A phenylalanine set among acidic and polar neighbours on a helix is the landmark of this binding site. The target is a PIN-family toxin from a toxin-antitoxin system of Bifidobacterium canis, and the binder is an antibody Fv. All structures here are computed rather than measured, as is every verdict on whether a substitution strengthens binding, weakens it or leaves it alone.

Target sequence: MRVMLDTNVLLSALIFHSATLTRTIEFASSRGNRLLLSTYVIDEAREVVSRKWPTRLPALDDLFQELDFETINTPITMDTTLFEIRDPMDYPVLYSAIIGSADILSRETRIF

Starting antibody: VH: EVQLVESGGGLVQPGGSLRLSCAASGFAFSLNRMSWVRQAPGKGLEWVATISSDGSSTYYLDSVKGRFTISRDSSKNTLYLQMNSLRAEDTAVYYCAPNKPIGIKYWGQGTLVTVSS VL: DIQMTQSPSSLSASVGDRVTITCKASQNIDRFVAWYQQKPGKAPKTLIYLAKYLYTGVPSRFSGSGSGTDFTLTISSLQPEDFATYFCLQSSRNSWTFGQGTKVEIK

Computed backbone of the complex, before any changes:
């Protein structure tokens, strides 16, 4: 299975020490599963951490180096006609999951 | 702290063989793809080979394919490069590195391989 | 295979100068570019990942930009410790390609 992470999963682990990321990693390390990370999520995580928790930015960079993930490029211009979604703020996340062929989107409640 | 220590370099004649090792510590070795990158004296950097975190996939520079074999032992946190049928153009400093699609942060110190008569 | 054409191959500059180095990829590599600094006898040091993000400890005078095929490393005000060779790396494929390098020398 191909498991895409959202920003809240990363931030929960980095800032609030949530176990969601650890459990997702354990799942992905079994039976041919893969972690996916979009450039949209990388950009959002860096923006939020640099603004709200700037002293944690080195730890975020280390996290990107320690995780074994496949990176999915999120285009600057997205085809907004491919699907409909209730919350427009979720479009880049779901668009990236679709173009990356994700089977699962691992999400957490917004914490920022 | 991350440490990457390459070893096994030396002087060898053309057609000879060497086995390079990279001892890794300070990061989750078994979760990382690992690469060998080389630099001929006074020249630029050249990627040589990559092995996936579980060892199931390997990728090689065309000029070394069939001569070099990348492997890993996660129980020893060690990366290997078996180099056979060595040629003068393989003369370089060889670095190991964990790699990501976003690039390399950590580099070893390198080990020198000299292939000459 | 993806070629990375780095330019210039060398340049001479004075302390305080703005320095610009470019890499051009032979095909689209999105933002999968990293930049490295190397001083003689030393392993490369990572400056920038994903075309634009500085690693911690890298001075803010360094910046990166670009996507697709054209990428730029800029040093806004050159310092004495910045005289080195700089490399780009594409990492968008399973096989990786470095640019040929740019040597930045004292004028």
């Amino acid at each position: 299975m191909r498991v895409m992470l959202d920003t809240n999963v990363l931030l929960s682990a980095l800032i609030f020490h949530s176990a969601t990321l650890t459990r997702t990693i354990e799942f992905a390390s079994s039976r041919g599963n893969r972690l996916l990370l979009s450039t949209y999520v990388i950009d959002e995580a860096r923006e939020v951490v640099s603004r709200k928790w700037p002293t944690r930015l080195p730890a975020l960079d280390d996290l990107f180096q320690e995780l074994d993930f496949e990176t999915i490029n999120t285009p600057i211009t997205m085809d907004t006609t491919l699907f409909e979604i209730r919350d427009p703020m979720d479009y880049p996340v779901l668009y990236s999951a679709i173009i990356g062929s994700a089977d699962i989107l691992s999400r957490e409640t917004r914490i920022f | 702290e991350v440490q990457l220590v390459e070893s096994g370099g030396g002087l060898v004649q053309p057609g000879g063989s060497l086995r390079l090792s990279c001892a890794a510590s300070g990061f989750a070795f078994s979760l990382n793809r690992m690469s060998w990158v080389r630099q001929a004296p006074g020249k630029g950097l050249e990627w040589v080979a990559t092995i996936s975190s579980d060892g199931s996939s390997t990728y090689y520079l065309d000029s070394v394919k069939g001569r070099f074999t990348i492997s890993r032992d996660s129980s020893k946190n060690t990366l290997y490069l078996q180099m056979n049928s060595l040629r003068a153009e393989d003369t370089a400093v060889y670095y190991c590195a964990p790699n990501k699609p976003i690039g390399i942060k950590y580099w070893g110190q390198g080990t020198l391989v000299t292939v000459s008569s | 295979d993806i070629q990375m054409t780095q330019s210039p191959s060398s340049l001479s500059a004075s302390v305080g100068d703005r320095v610009t180095i470019t890499c051009k990829a032979s095909q689209n590599i999105d933002r999968f570019v990293a930049w490295y600094q190397q001083k003689p006898g030393k392993a490369p040091k990572t400056l920038i990942y994903l075309a634009k993000y500085l690693y911690t400890g890298v001075p803010s005078r360094f910046s990166g930009s670009g996507s697709g095929t054209d990428f730029t490393l800029t040093i806004s005000s050159l310092q004495p410790e910045d005289f080195a060779t700089y490399f780009c790396l594409q990492s968008s494929r399973n096989s990786w390609t470095f640019g040929q390098g740019t040597k930045v020398e004292i004028k």

Numbering is sequential along each chain. Antibody residues are labelled heavy-chain or light-chain, and unlabelled residues belong to the target. In the starting model, CDR-H3 and the light-chain framework meet at the phenylalanine, Phe64. CDR-L2 spans its helix and the one bearing Asp43, while CDR-L1 reaches from Asp43 to Asn73 in a loop. Each variant is made from, and compared with, the current lead, initially the starting antibody.

The first variant combines light-chain Tyr49 to Glu with light-chain Tyr55 to Gln. The former tyrosine, in the framework, hydrogen-bonds to Asp61 and rests against Asp61 and Phe64; the latter, in CDR-L2, touches Asp61 and hydrogen-bonds to Gln65. Predicted binding is far weaker, and the antibody cannot be placed reliably. Losing both rings and bringing a carboxylate near Asp61 are plausible causes, but their effects cannot be separated.

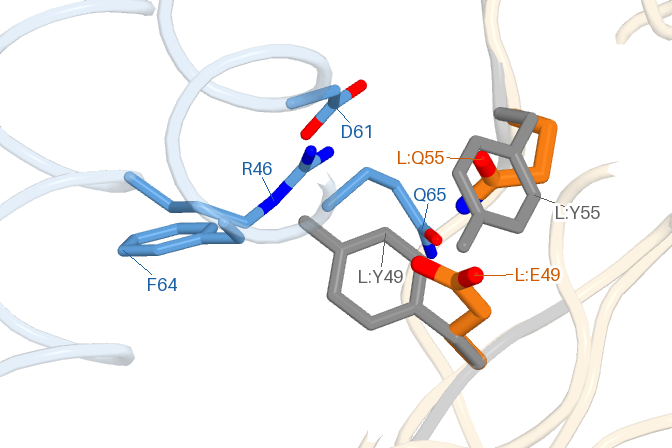
Light-chain Tyr49 to Glu and Tyr55 to Gln are laid onto the earlier pose, with old side chains gray, new ones orange, and target Asp61, Phe64 and Gln65 blue. Each close-up shows one of several predicted models, with close polar atoms joined by dashes; the description keeps to bonds found in a majority of the models.

Light-chain Tyr49 to Phe keeps the ring that meets Phe64 and removes the hydroxyl that bonds to Asp61. This variant ranks lower. Its binding geometry is uncertain, but because only the hydroxyl differs, the hydrogen bond probably contributes.

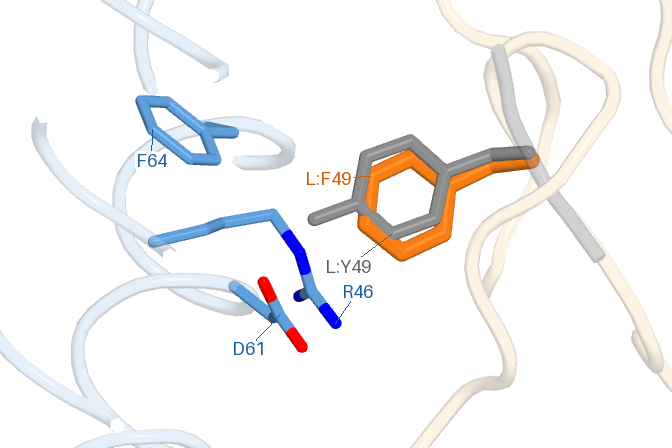
Light-chain Tyr49 to Phe is shown beside target Arg46, Asp61 and Phe64.

In CDR-L1, light-chain Arg31 to Asn replaces the salt-bridge partner of Asp43. The variant is predicted to bind much more weakly, and no dependable model of the complex emerges. Asparagine is short and neutral, so it likely lacks both the reach and the charge that suit this carboxylate.

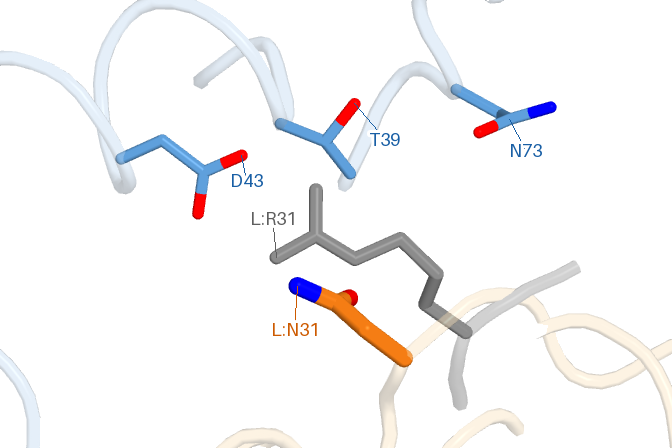
Light-chain Arg31 to Asn is shown with target Thr39, Asp43 and Asn73.

Next door, light-chain Asp30 to Val alters a residue that lies against Asn73 and hydrogen-bonds to it. The result ranks far lower, with no trustworthy contacts to inspect. A branched, nonpolar side chain may be a poor neighbour for the target's amide, or it may disturb the shape of CDR-L1.

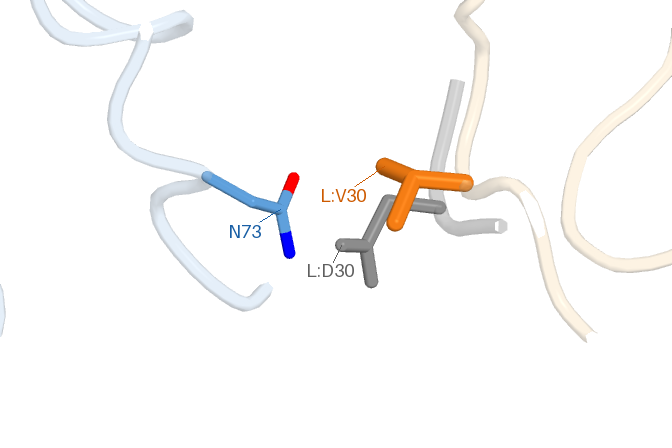
Light-chain Asp30 to Val is shown next to target Asn73.

Light-chain Tyr53 to Trp enlarges a CDR-L2 ring that hydrogen-bonds to Asp43 and lies on Asp43 and Arg46. Predicted binding is stronger, and this variant becomes the current lead. The tryptophan keeps those contacts and extends to Glu47. Nearby, the light-chain Leu54 backbone gains a hydrogen bond to Arg46, and light-chain Thr56 bonds to Asp61 through both backbone and side chain. The indole seems to cover more of the helix while still offering a hydrogen-bond donor, perhaps settling the whole loop.

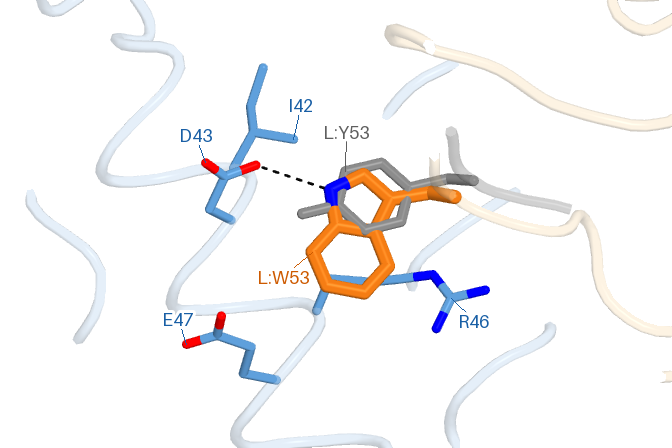
Light-chain Tyr53 to Trp is shown against target Ile42, Asp43, Arg46 and Glu47.

Heavy-chain Lys105 to Ala is paired with light-chain Asp30 to Pro. The lysine, in CDR-H3, forms a salt bridge with Asp62 and touches Gln65, while the aspartate bonds to Asn73. The pair ranks lower. Alanine still touches Gln65 and proline still touches Asn73, but both polar links are gone, as is the bond from light-chain Tyr55 to Gln65. The cost may be cumulative, since no new contact compensates.

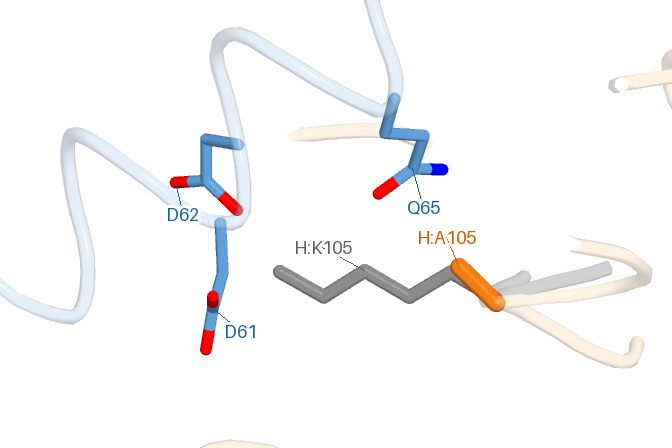
Heavy-chain Lys105 to Ala is shown with target Asp61, Asp62 and Gln65.

Another variant joins heavy-chain Ile102 to His with light-chain Asp30 to Ile, changing a CDR-H3 contact with Phe64 and the hydrogen-bond partner of Asn73. Predicted binding is much weaker, and the bound arrangement is unresolved. Histidine may be too polar for the phenyl ring, although the light-chain substitution resembles the earlier valine and could explain the drop by itself.

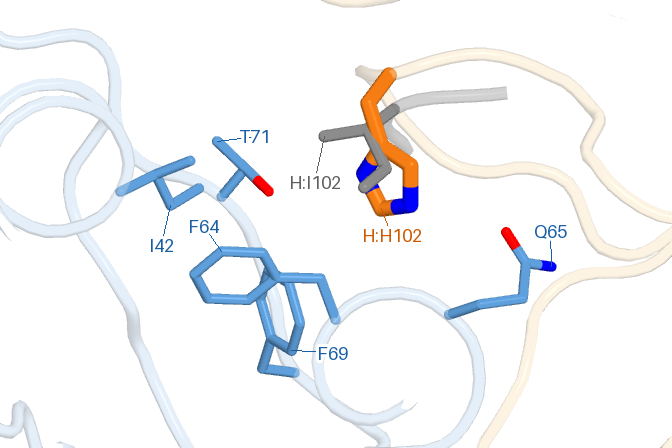
Heavy-chain Ile102 to His is shown among target Ile42, Phe64, Phe69 and Thr71.

Light-chain Tyr55 to Lys puts a positive charge where the ring touches Asp61 and bonds to Gln65. It ranks far below the current lead and yields no reliable structure. A nearby acid evidently does not guarantee a home for lysine; the position may be too enclosed for a charged group.

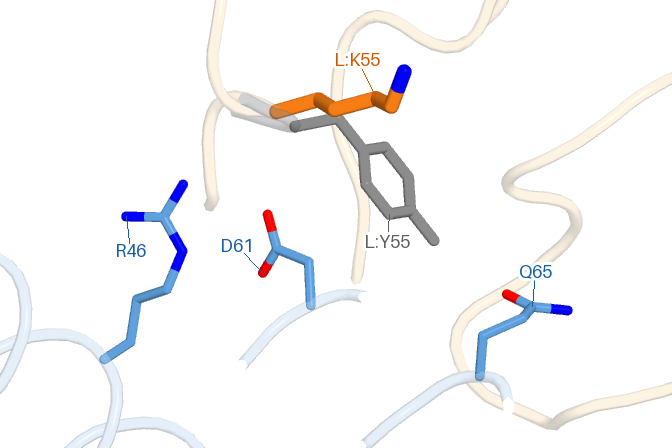
Light-chain Tyr55 to Lys is shown near target Arg46, Asp61 and Gln65.

Light-chain Asp30 to Leu and light-chain Arg31 to Asn together replace the CDR-L1 links to Asn73 and Asp43. This antibody is predicted to bind far more weakly. Its contacts cannot be assigned with confidence, and since the asparagine alone is already very costly, little can be concluded about the leucine.

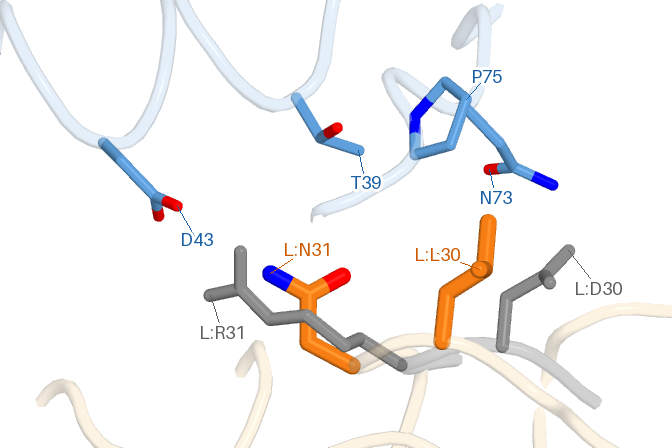
Light-chain Arg31 to Asn and Asp30 to Leu are shown with target Thr39, Asp43, Asn73 and Pro75.

Heavy-chain Lys105 to Gly accompanies light-chain Trp53 to Arg. The lysine pairs with Asp62, and the tryptophan covers Asp43, Arg46 and Glu47. The variant ranks much lower, without a convincing placement on the target. Arginine might pair with the acids, but it may also be repelled by Arg46, and glycine could loosen CDR-H3. Either substitution could be responsible.

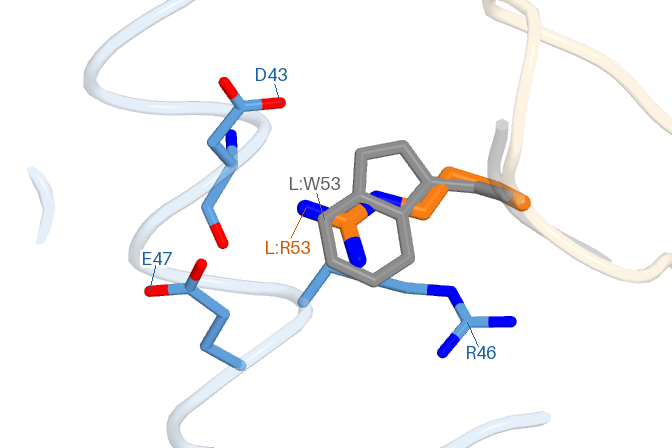
Light-chain Trp53 to Arg is laid onto the earlier pose beside target Asp43, Arg46 and Glu47.

Within CDR-L2, light-chain Trp53 to Phe is combined with light-chain Leu54 to Glu. The indole hydrogen-bonds to Asp43, and the leucine backbone to Arg46. Predicted binding falls sharply, leaving the interface undefined. Phenylalanine is smaller and has no donor for Asp43, while glutamate adds negative charge near an acidic surface, so both may contribute.

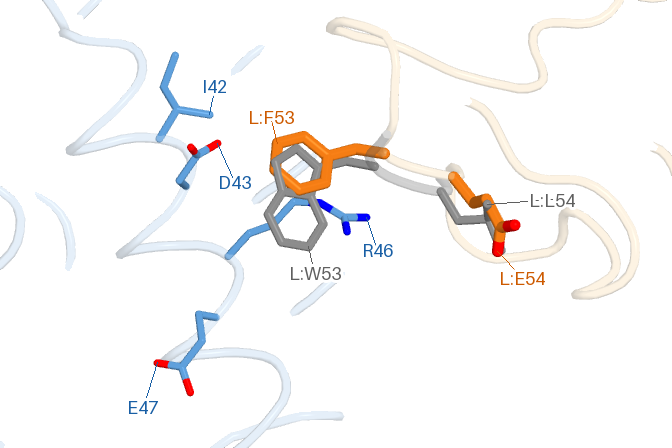
Light-chain Trp53 to Phe and Leu54 to Glu are shown with target Ile42, Asp43, Arg46 and Glu47.

Light-chain Arg31 to Thr places a small polar residue at the salt bridge with Asp43. The variant ranks lower. Threonine only grazes Thr39 and Asn73. Light-chain Lys52 takes over pairing with Asp43 and heavy-chain Leu31 reaches Asp68, but heavy-chain Lys100 loses its bond to the Gln65 backbone and light-chain Leu50 leaves Thr39. The replacement bridge apparently does not make up for the arginine, which may also help seat the antibody.

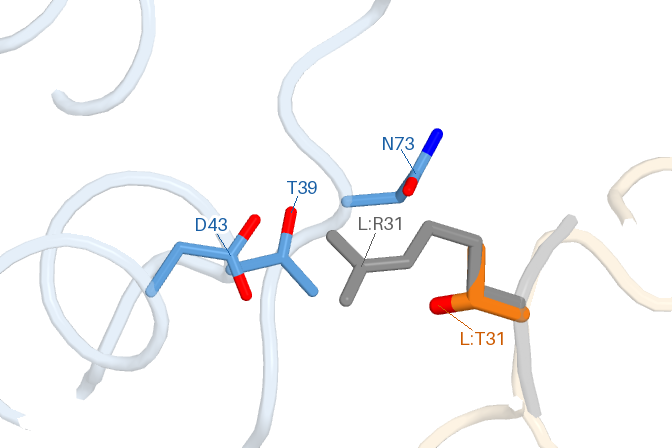
Light-chain Arg31 to Thr is shown near target Thr39, Asp43 and Asn73.

Light-chain Phe32 to Gly removes a CDR-L1 ring that lies across Thr39, Thr71 and Asn73. Predicted binding is about the same, and the current lead is retained. Glycine makes no lasting contact and light-chain Asp30 loses its hydrogen bond to Asn73, while heavy-chain Ile102 gains contact with Phe69. The contacts do not readily explain this tolerance. It does suggest that the cost of replacing light-chain Asp30 involves more than that hydrogen bond.

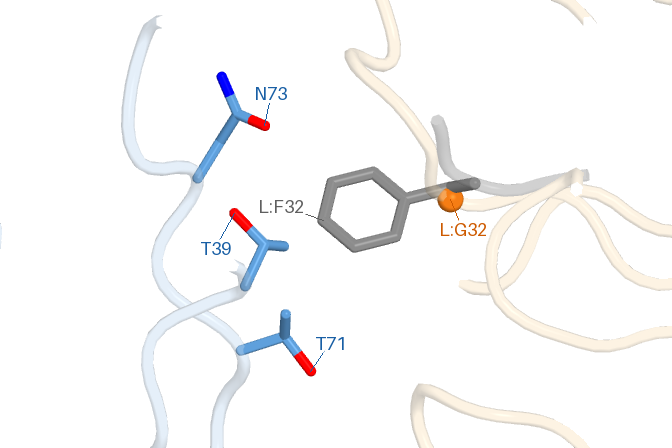
Light-chain Phe32 to Gly is shown with target Thr39, Thr71 and Asn73.

Heavy-chain Lys105 to Leu is made together with light-chain Tyr55 to Leu. Both old residues contact Gln65; the lysine also pairs with Asp62, and the tyrosine touches Asp61. The variant is predicted to bind more tightly, and both substitutions are carried forward. The heavy-chain leucine rests on Gln65 and the light-chain leucine on Asp61, without the former salt bridge and hydrogen bond. Heavy-chain Val2, Phe27 and Leu31 now reach Gln65, Glu66 and Asp68, respectively. Compact nonpolar side chains may let the heavy chain sit closer, though neither leucine can be credited alone.

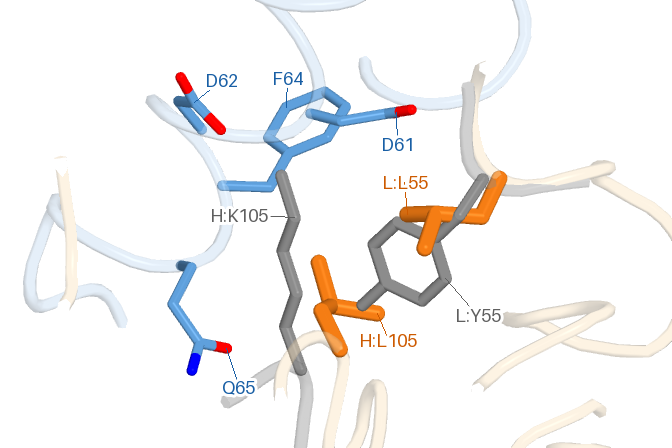
Heavy-chain Lys105 to Leu and light-chain Tyr55 to Leu are shown with target Asp61, Asp62, Phe64 and Gln65.

On this background, light-chain Trp53 to Tyr restores the starting residue at the contact with Asp43, Arg46 and Glu47. It ranks far lower. Tyrosine still bonds to Asp43 and touches Arg46, but it misses Glu47, and light-chain Phe32 loses contact with Asn73. Because the hydrogen bond survives, the advantage of tryptophan probably lies in its broader ring.

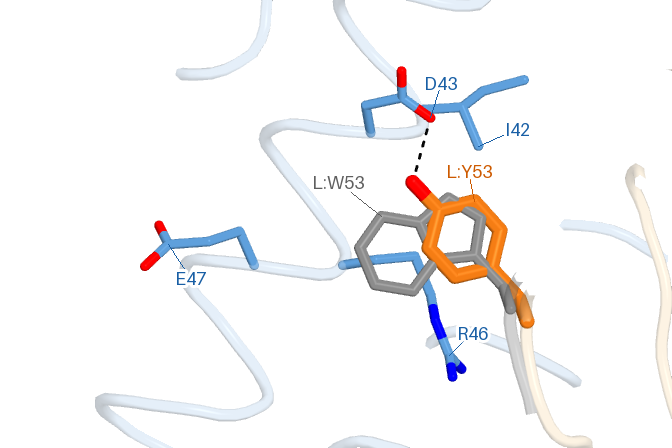
Light-chain Trp53 to Tyr is shown against target Ile42, Asp43, Arg46 and Glu47.

Heavy-chain Pro101 to Arg changes a CDR-H3 residue that rests on Thr71, in a target strand. Predicted binding is stronger, making this the current lead. Arginine keeps that contact and adds a hydrogen bond to the Thr71 backbone, while heavy-chain Lys100 gains contact with Phe69. Proline has no hydrogen-bond donor, so arginine likely satisfies a backbone group that proline cannot.

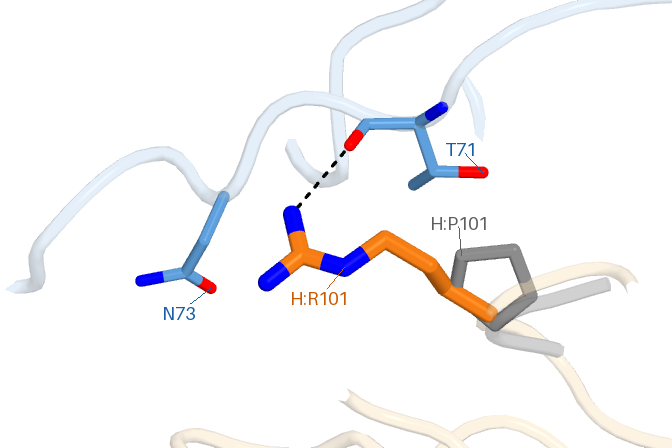
Heavy-chain Pro101 to Arg is shown beside target Thr71 and Asn73.

This variant is the best overall, carrying light-chain Tyr53 to Trp and Tyr55 to Leu with heavy-chain Pro101 to Arg and Lys105 to Leu. It ranks far above the starting antibody, and its interface is modelled with confidence.

Final antibody: VH: EVQLVESGGGLVQPGGSLRLSCAASGFAFSLNRMSWVRQAPGKGLEWVATISSDGSSTYYLDSVKGRFTISRDSSKNTLYLQMNSLRAEDTAVYYCAPNKRIGILYWGQGTLVTVSS VL: DIQMTQSPSSLSASVGDRVTITCKASQNIDRFVAWYQQKPGKAPKTLIYLAKWLLTGVPSRFSGSGSGTDFTLTISSLQPEDFATYFCLQSSRNSWTFGQGTKVEIK

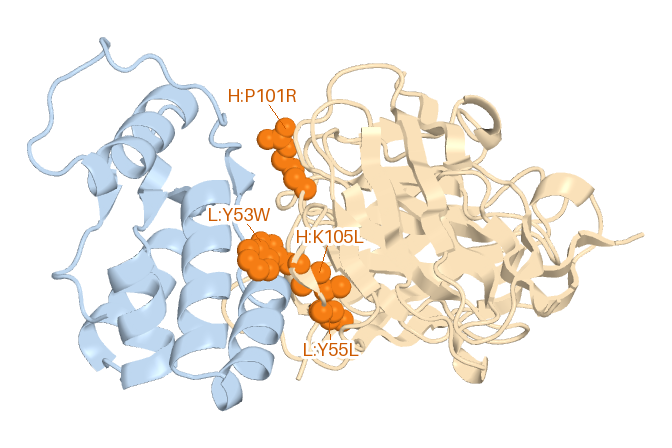
The whole final complex shows the target in pale blue and the antibody in pale orange, with side chains that differ from the start as orange spheres.

Along the Asp43 helix, the predictions favor a broad aromatic donor, tryptophan, at light-chain position 53 and a long cation, arginine, at light-chain position 31. Around Asp61, Phe64 and Gln65, they favor a tyrosine with its hydroxyl at light-chain position 49 and leucines, as a pair, at light-chain position 55 and heavy-chain position 105. Heavy-chain Ile102 also covers Phe64, though its contribution is not isolated. The target backbone from Gln65 to Thr71 takes hydrogen bonds from CDR-H3, through arginine at heavy-chain position 101 and the untested heavy-chain Lys100. Beside Asn73, aspartate remains the preferred residue at light-chain position 30, whereas the ring of light-chain Phe32 appears dispensable.

The predictions disfavor nonpolar residues at light-chain position 30, short neutral ones at light-chain position 31, smaller rings at light-chain position 53 and lysine at light-chain position 55. Although the site is acidic, they favor positive charge where it meets a specific partner, with close packing and well-placed hydrogen bonds elsewhere.